User: The target is a bacterial Nudix hydrolase domain-containing protein, and the site is a patch of its loops. The binder is a nanobody.

Target sequence: MSRENWRNLIHKNKTYLPAFRYCPLCGTQLTYTKTFPPRPKCENCGFIQYVNPTVGVAVIILQNNKILLGKRCKEPFKDHWCIPCGHVEWGEDVREAAKREFKEETGLEVEIEKVFDVHSNFHHPLKLTVGIWFWGRIVGGKLQAGDDLSEVDFFDIYNLPQPMAFPTDIIVIENIKNRRGEGCHEDAFSRRVGG

Starting nanobody: QVQLVESGGGLVQAGGSLRLSCAASGSISDNNVMGWYRQAPGKQRELVATISNRGKTKYADSVKGRFTISRDNAKNTVYLQMNSLKPEDTAVYYCRHAEQVGSSVFDYWGQGTQVTVSS

How do they meet?

Model: Numbering sequentially along each chain, the nanobody's CDR1 and CDR2 loops sit around target Cys45, while CDR3 lies against target Leu25 and Phe47. These structures and all binding effects are computed, not measured. Each design is compared with the reference, the best one so far.

User: The first substitutions are Asn32Ser in CDR1 and Lys56Asn in CDR2. Asn32 has no steady contact, and Lys56 rests against target Asn44. Say whether the pair raises binding.

Model: It is predicted to, and this becomes the reference. Ser32 also lacks a steady contact, but Asn56 keeps the packing and hydrogen-bonds to the backbone of target Asn44, a plausible source of the gain.

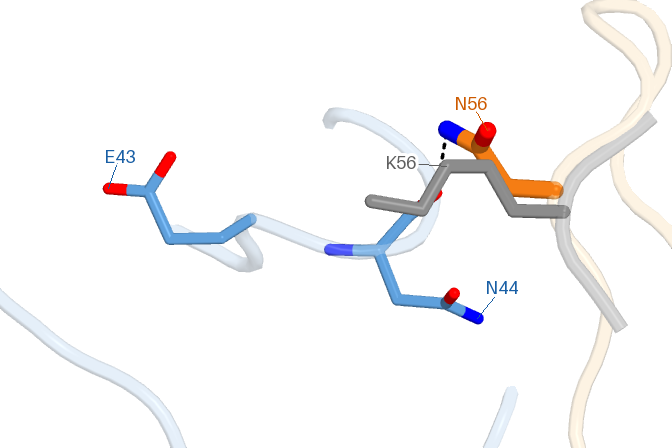
Lys56Asn beside target Glu43 and Asn44, with the old side chain gray, the new one orange and target residues blue. These views use one predicted model apiece and draw its polar contacts as dashes; a bond that most other predictions lack is treated as absent in the text.

User: Ser52 sits against target Cys45, and CDR3's Ser104 grazes target Trp90. What do Ser52Glu and Ser104Thr do to binding?

Model: They weaken predicted binding sharply. No reliable pose emerges, so the new contacts are unknown. A long, charged glutamate may not fit where serine does.

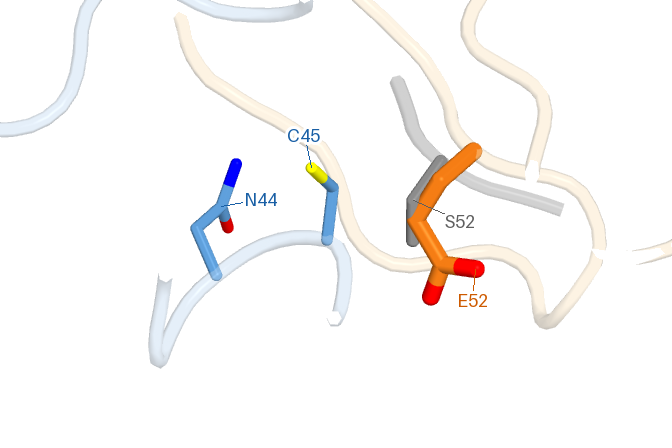
Ser52Glu beside target Asn44 and Cys45.

User: Ser52 meets target Cys45, while Asn56 and Lys58 bond to the backbones of target Asn44 and Gly27. Will the target be bound less tightly after Ser52Ala, Asn56Asp and Lys58Arg?

Model: Yes, less tightly, by prediction. Ala52 keeps its contact, and Arg58 bonds to the backbone of target Cys26. Asp56 loses its backbone bond, possibly because aspartate lacks asparagine's hydrogen-bond donor.

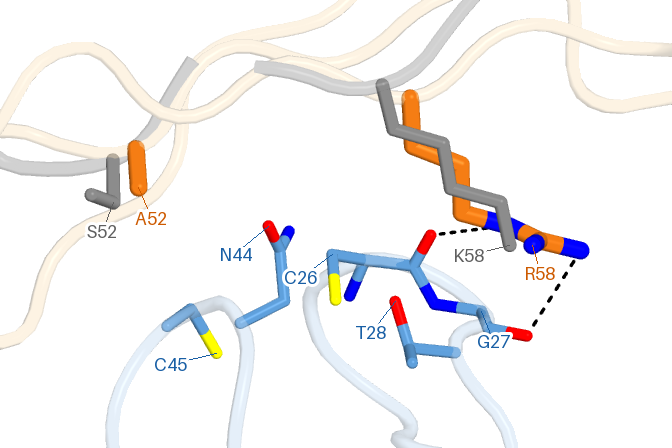
Lys58Arg and Ser52Ala with target Cys26, Gly27, Thr28 and Cys45.

User: Ser52 and Ser103 contact target Cys45 and Tyr50, and Ser104 brushes target Trp90. Do Ser52Arg, Ser103Ala and Ser104Tyr compromise recognition?

Model: Yes, modelled recognition suffers. Arg52 bonds to the backbone of target Cys45 and Tyr104 leans on target Trp90, but Ala103 makes little contact, and binder Val33 and Asn56 each lose some packing. The bulky arginine may displace its neighbours.

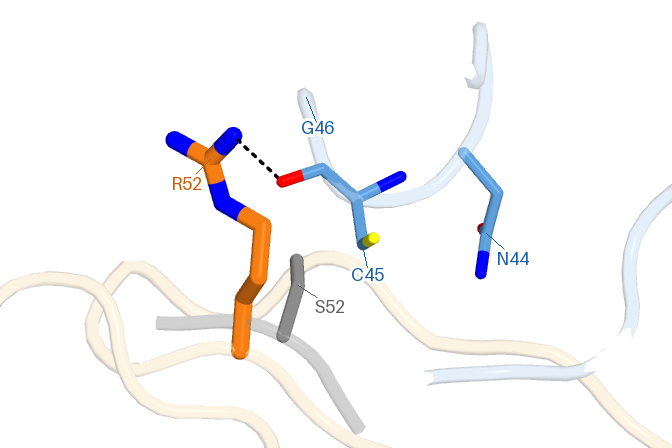
Ser52Arg beside target Asn44, Cys45 and Gly46.

User: Lys58 bonds to the target backbone at Gly27, Arg96 at Pro24 and Leu25, and Gln100 at Ile48. Would Lys58Leu, Arg96Met and Gln100Ser likely compromise the hold?

Model: Yes, a looser hold is expected. The nanobody adopts another pose, with Leu58 against target Leu160 and Ile170, and Met96 against target Pro167. Removing these polar anchors together probably undermines the original placement.

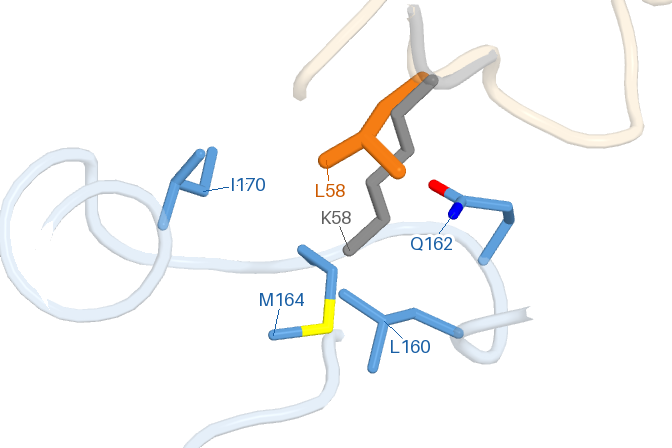
Lys58Leu near target Leu160 and Ile170, with the old binder laid onto the new pose.

User: Arg54 skims target Cys45 and Gly46, Ala98 contacts target Leu25, and Gly102 grazes target Tyr50. Give me a call on Arg54Met, Ala98Ile and Gly102Trp: keep, cut, or indifferent?

Model: Keep; predicted binding improves, making this the reference. Met54 settles on target Cys45 and Ile98 on target Leu25, while Trp102 stays peripheral. Binder Lys58 trades its bond to target Gly27 for one to Thr28, and binder Arg96 loses its backbone bonds. Better nonpolar packing may outweigh that loss.

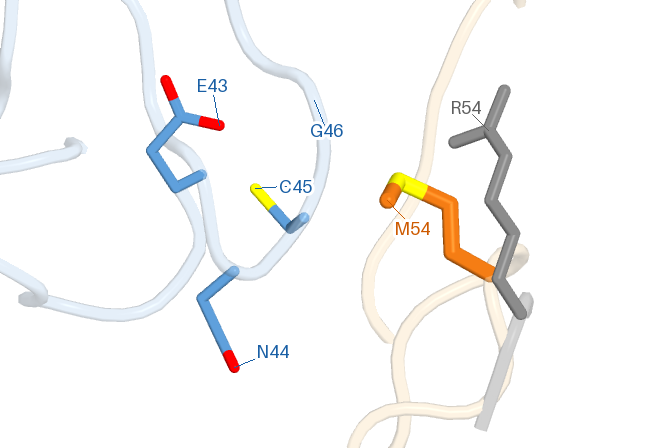
Arg54Met beside target Asn44, Cys45 and Gly46.

User: Asn56 bonds to target Asn44, while Trp102 and Phe106 only brush target Tyr50 and Trp90. Say whether Asn56Thr, Trp102Ile and Phe106Val raise binding.

Model: They don't; computed binding falls steeply. There is no dependable pose to explain it, though shorter, branched threonine may miss the backbone that asparagine reaches.

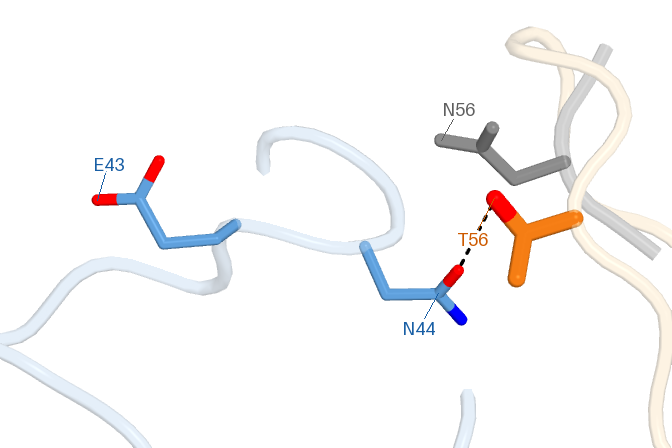
Asn56Thr beside target Glu43 and Asn44.

User: Ser32 grazes target Leu25, and Val33 nestles among target Leu25, Cys26 and Cys45. What do Ser32Leu and Val33Met do to binding?

Model: They greatly weaken it in the prediction. Leu32 reaches target Cys45, Gly46 and Phe47, but Met33 scarcely makes contact, and binder Met54 and Lys58 lose their packing and hydrogen bonds, respectively. Added bulk in CDR1 may push CDR2 away.

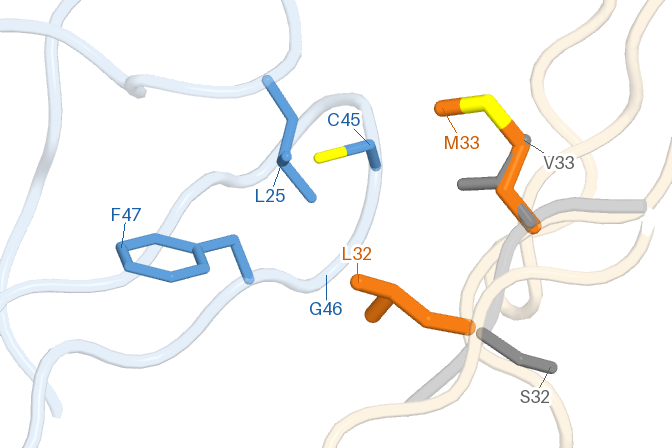
Ser32Leu and Val33Met near target Leu25, Cys45 and Phe47, with the old binder laid onto the new pose.

User: Asn31 lightly touches target Leu25 and Cys45 through Phe47, and Ser32 skims that same leucine. Will the target be bound less tightly after Asn31Tyr and Ser32Asn?

Model: Yes, far less tightly, as modelled, and the pose is uncertain. Since the starting nanobody accommodates Asn32, crowding by the tyrosine ring seems the likelier cause.

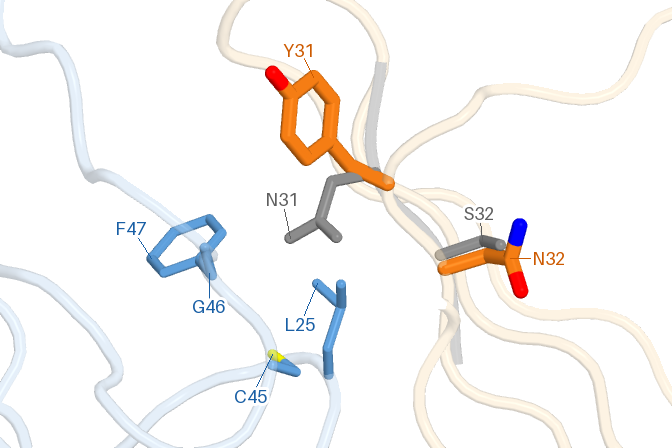
Asn31Tyr and Ser32Asn with target Leu25, Cys45, Gly46 and Phe47.

User: Ser104 brushes target Trp90, and Val105 rests on target Pro24 and Leu25. Do Ser104Arg and Val105Leu compromise recognition?

Model: Yes, predicted recognition is poorer. Yet Arg104 now lies against target Trp90, and Leu105 adds target Phe47 to its partners, so the contacts don't explain the decline.

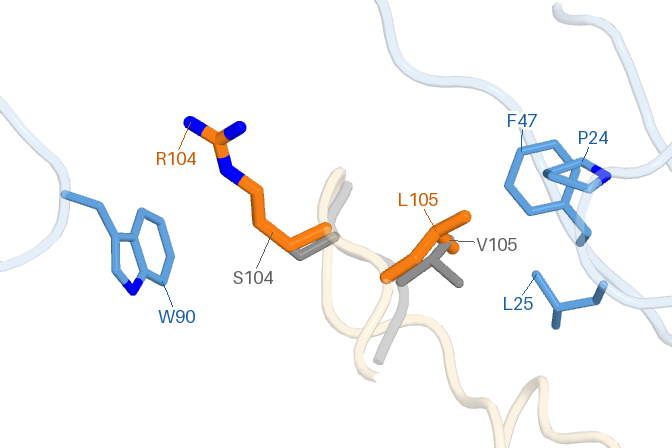
Val105Leu and Ser104Arg with target Pro24, Leu25, Phe47 and Trp90.

User: Asn31 only skims the target around Gly46, and CDR3's Glu99 has no steady contact. Would Asn31Gln and Glu99Gln likely compromise the hold?

Model: Unlikely; it is expected to tighten, and this becomes the reference. Gln31 bonds to the backbone of target Cys45 and lies against Gly46, probably thanks to its extra reach. Gln99 has no steady partner, though removing the charge could also matter.

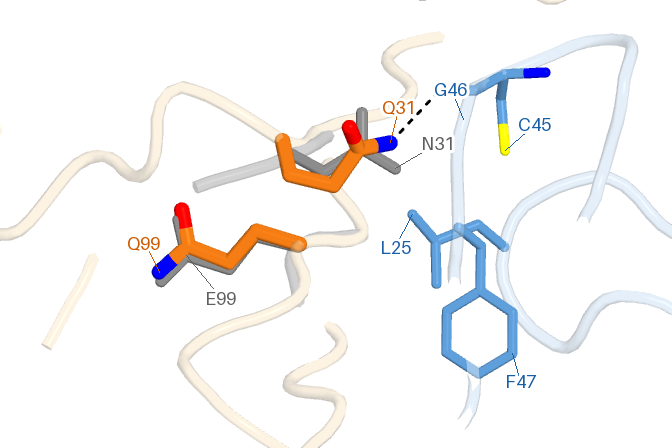
Asn31Gln and Glu99Gln with target Leu25, Cys45 and Gly46.

User: Gln31 bonds to target Cys45, Lys58 bonds to target Cys26 and Thr28, and Ile98 contacts target Leu25. Your call on Gln31Phe, Lys58Arg and Ile98Leu: keep, cut, or indifferent?

Model: Cut; computed binding worsens. Arg58 and Leu98 retain those partners, while Phe31 sits on target Gly46 without the hydrogen bond. The ring may fit too poorly to repay that loss, but no substitution is isolated.

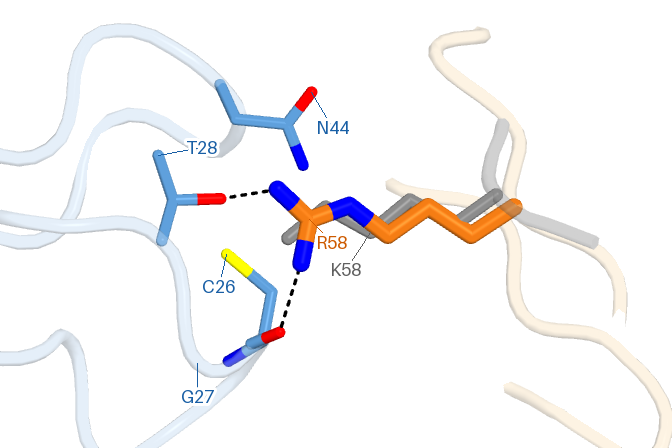
Lys58Arg beside target Cys26, Gly27 and Thr28.

User: Gln31 engages target Cys45 and Gly46, Asn53 grazes target Cys45, and Asp107 has no steady contact. Say whether Gln31Ile, Asn53Ser and Asp107Thr raise binding.

Model: They do in the prediction, giving a new reference. Ile31 gives up the hydrogen bond but covers target Gly46 and Phe47, suggesting that nonpolar packing can replace it. Ser53 remains marginal, and Thr107 gains no steady contact, though it removes a negative charge.

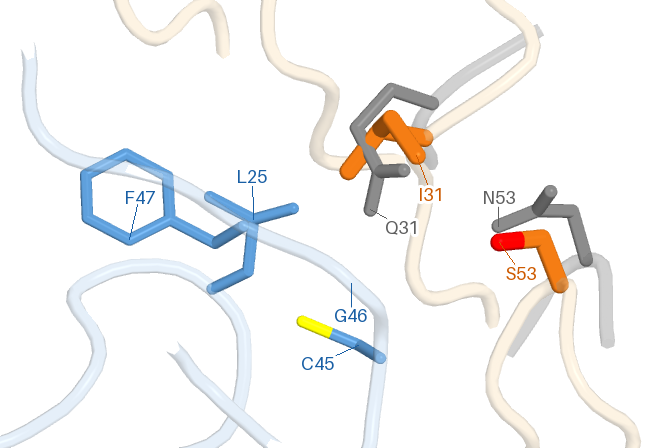
Gln31Ile and Asn53Ser with target Cys45, Gly46 and Phe47.

User: Gln99 now skims target Leu25, while Ser104 and Phe106 brush target Trp90. What do Gln99Tyr, Ser104Asp and Phe106Tyr do to binding?

Model: They weaken modelled binding severely. Tyr99 stays marginal, and Asp104 and Tyr106 lose touch with target Trp90, although binder Ser53 and Gln100 gain contacts. The added charge may be unfavourable, but the contacts hardly explain so large a drop.

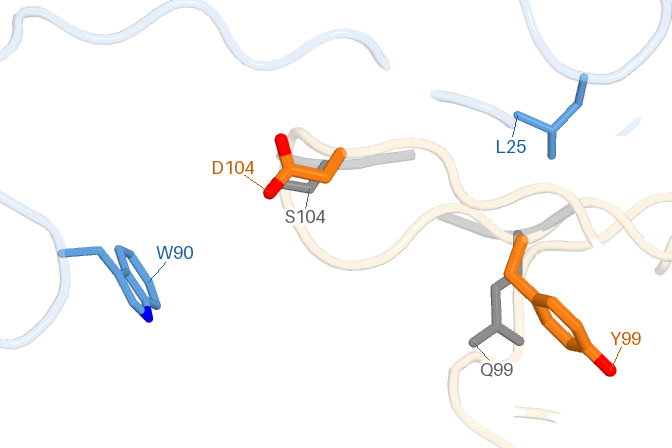
Gln99Tyr and Ser104Asp with target Leu25 and Trp90.

User: Asn56 bonds to the backbone of target Asn44, and Ser103 grazes target Tyr50 and Asn52. Will the target be bound less tightly after Asn56Ser and Ser103Gly?

Model: Yes, much weaker binding is predicted. Ser56 still bonds to target Asn44, but no longer to its backbone. That specific bond may matter, and glycine may also make CDR3 too flexible.

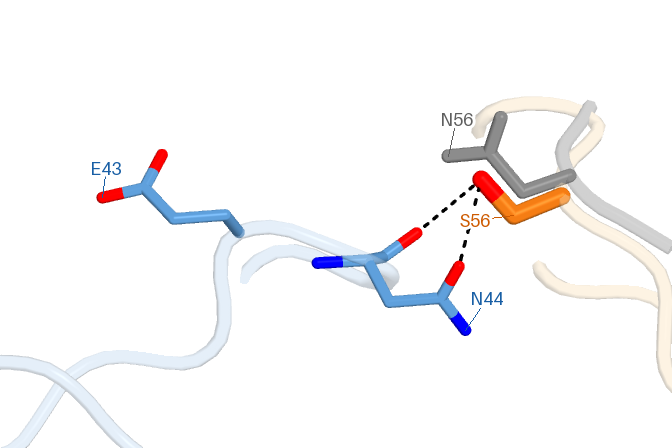
Asn56Ser beside target Glu43 and Asn44.

User: Which design is best overall?

Model: The reference carrying Asn31Ile, Asn32Ser, Asn53Ser, Arg54Met, Lys56Asn, Ala98Ile, Glu99Gln, Gly102Trp and Asp107Thr. Its predicted binding is far better than the starting nanobody's, and its interface is confidently modelled.

Final sequence: QVQLVESGGGLVQAGGSLRLSCAASGSISDISVMGWYRQAPGKQRELVATISSMGNTKYADSVKGRFTISRDNAKNTVYLQMNSLKPEDTAVYYCRHIQQVWSSVFTYWGQGTQVTVSS

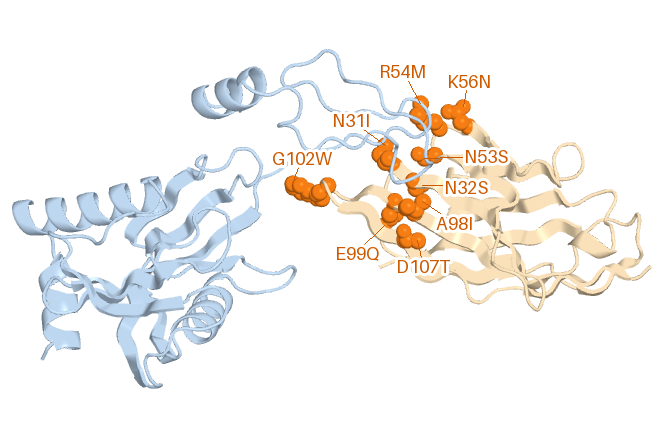
The final complex, with the target pale blue, the binder pale orange and side chains that differ from the start as orange spheres.

User: What does this target want from a binder?

Model: The predictions favor nonpolar packing combined with hydrogen bonds to exposed loop backbone. Binder Ile31, Val33 and Met54 supply nonaromatic side chains to target Cys45 through Phe47, while binder Ile98 and Val105 cover target Leu25. The polar anchors are binder Ser52 and Asn56, bonding to target Asn44; binder Lys58, to target Cys26 and Thr28; and binder Gln100, to target Ile48.

Because the substitutions come in groups, single-position preferences are inferences. On the binder, the predictions favor keeping a small serine at 52, asparagine at 56 and lysine at 58. They disfavor aromatic rings at 31, extra bulk at 32 and 33, replacing Ser104, and removing several polar anchors at once.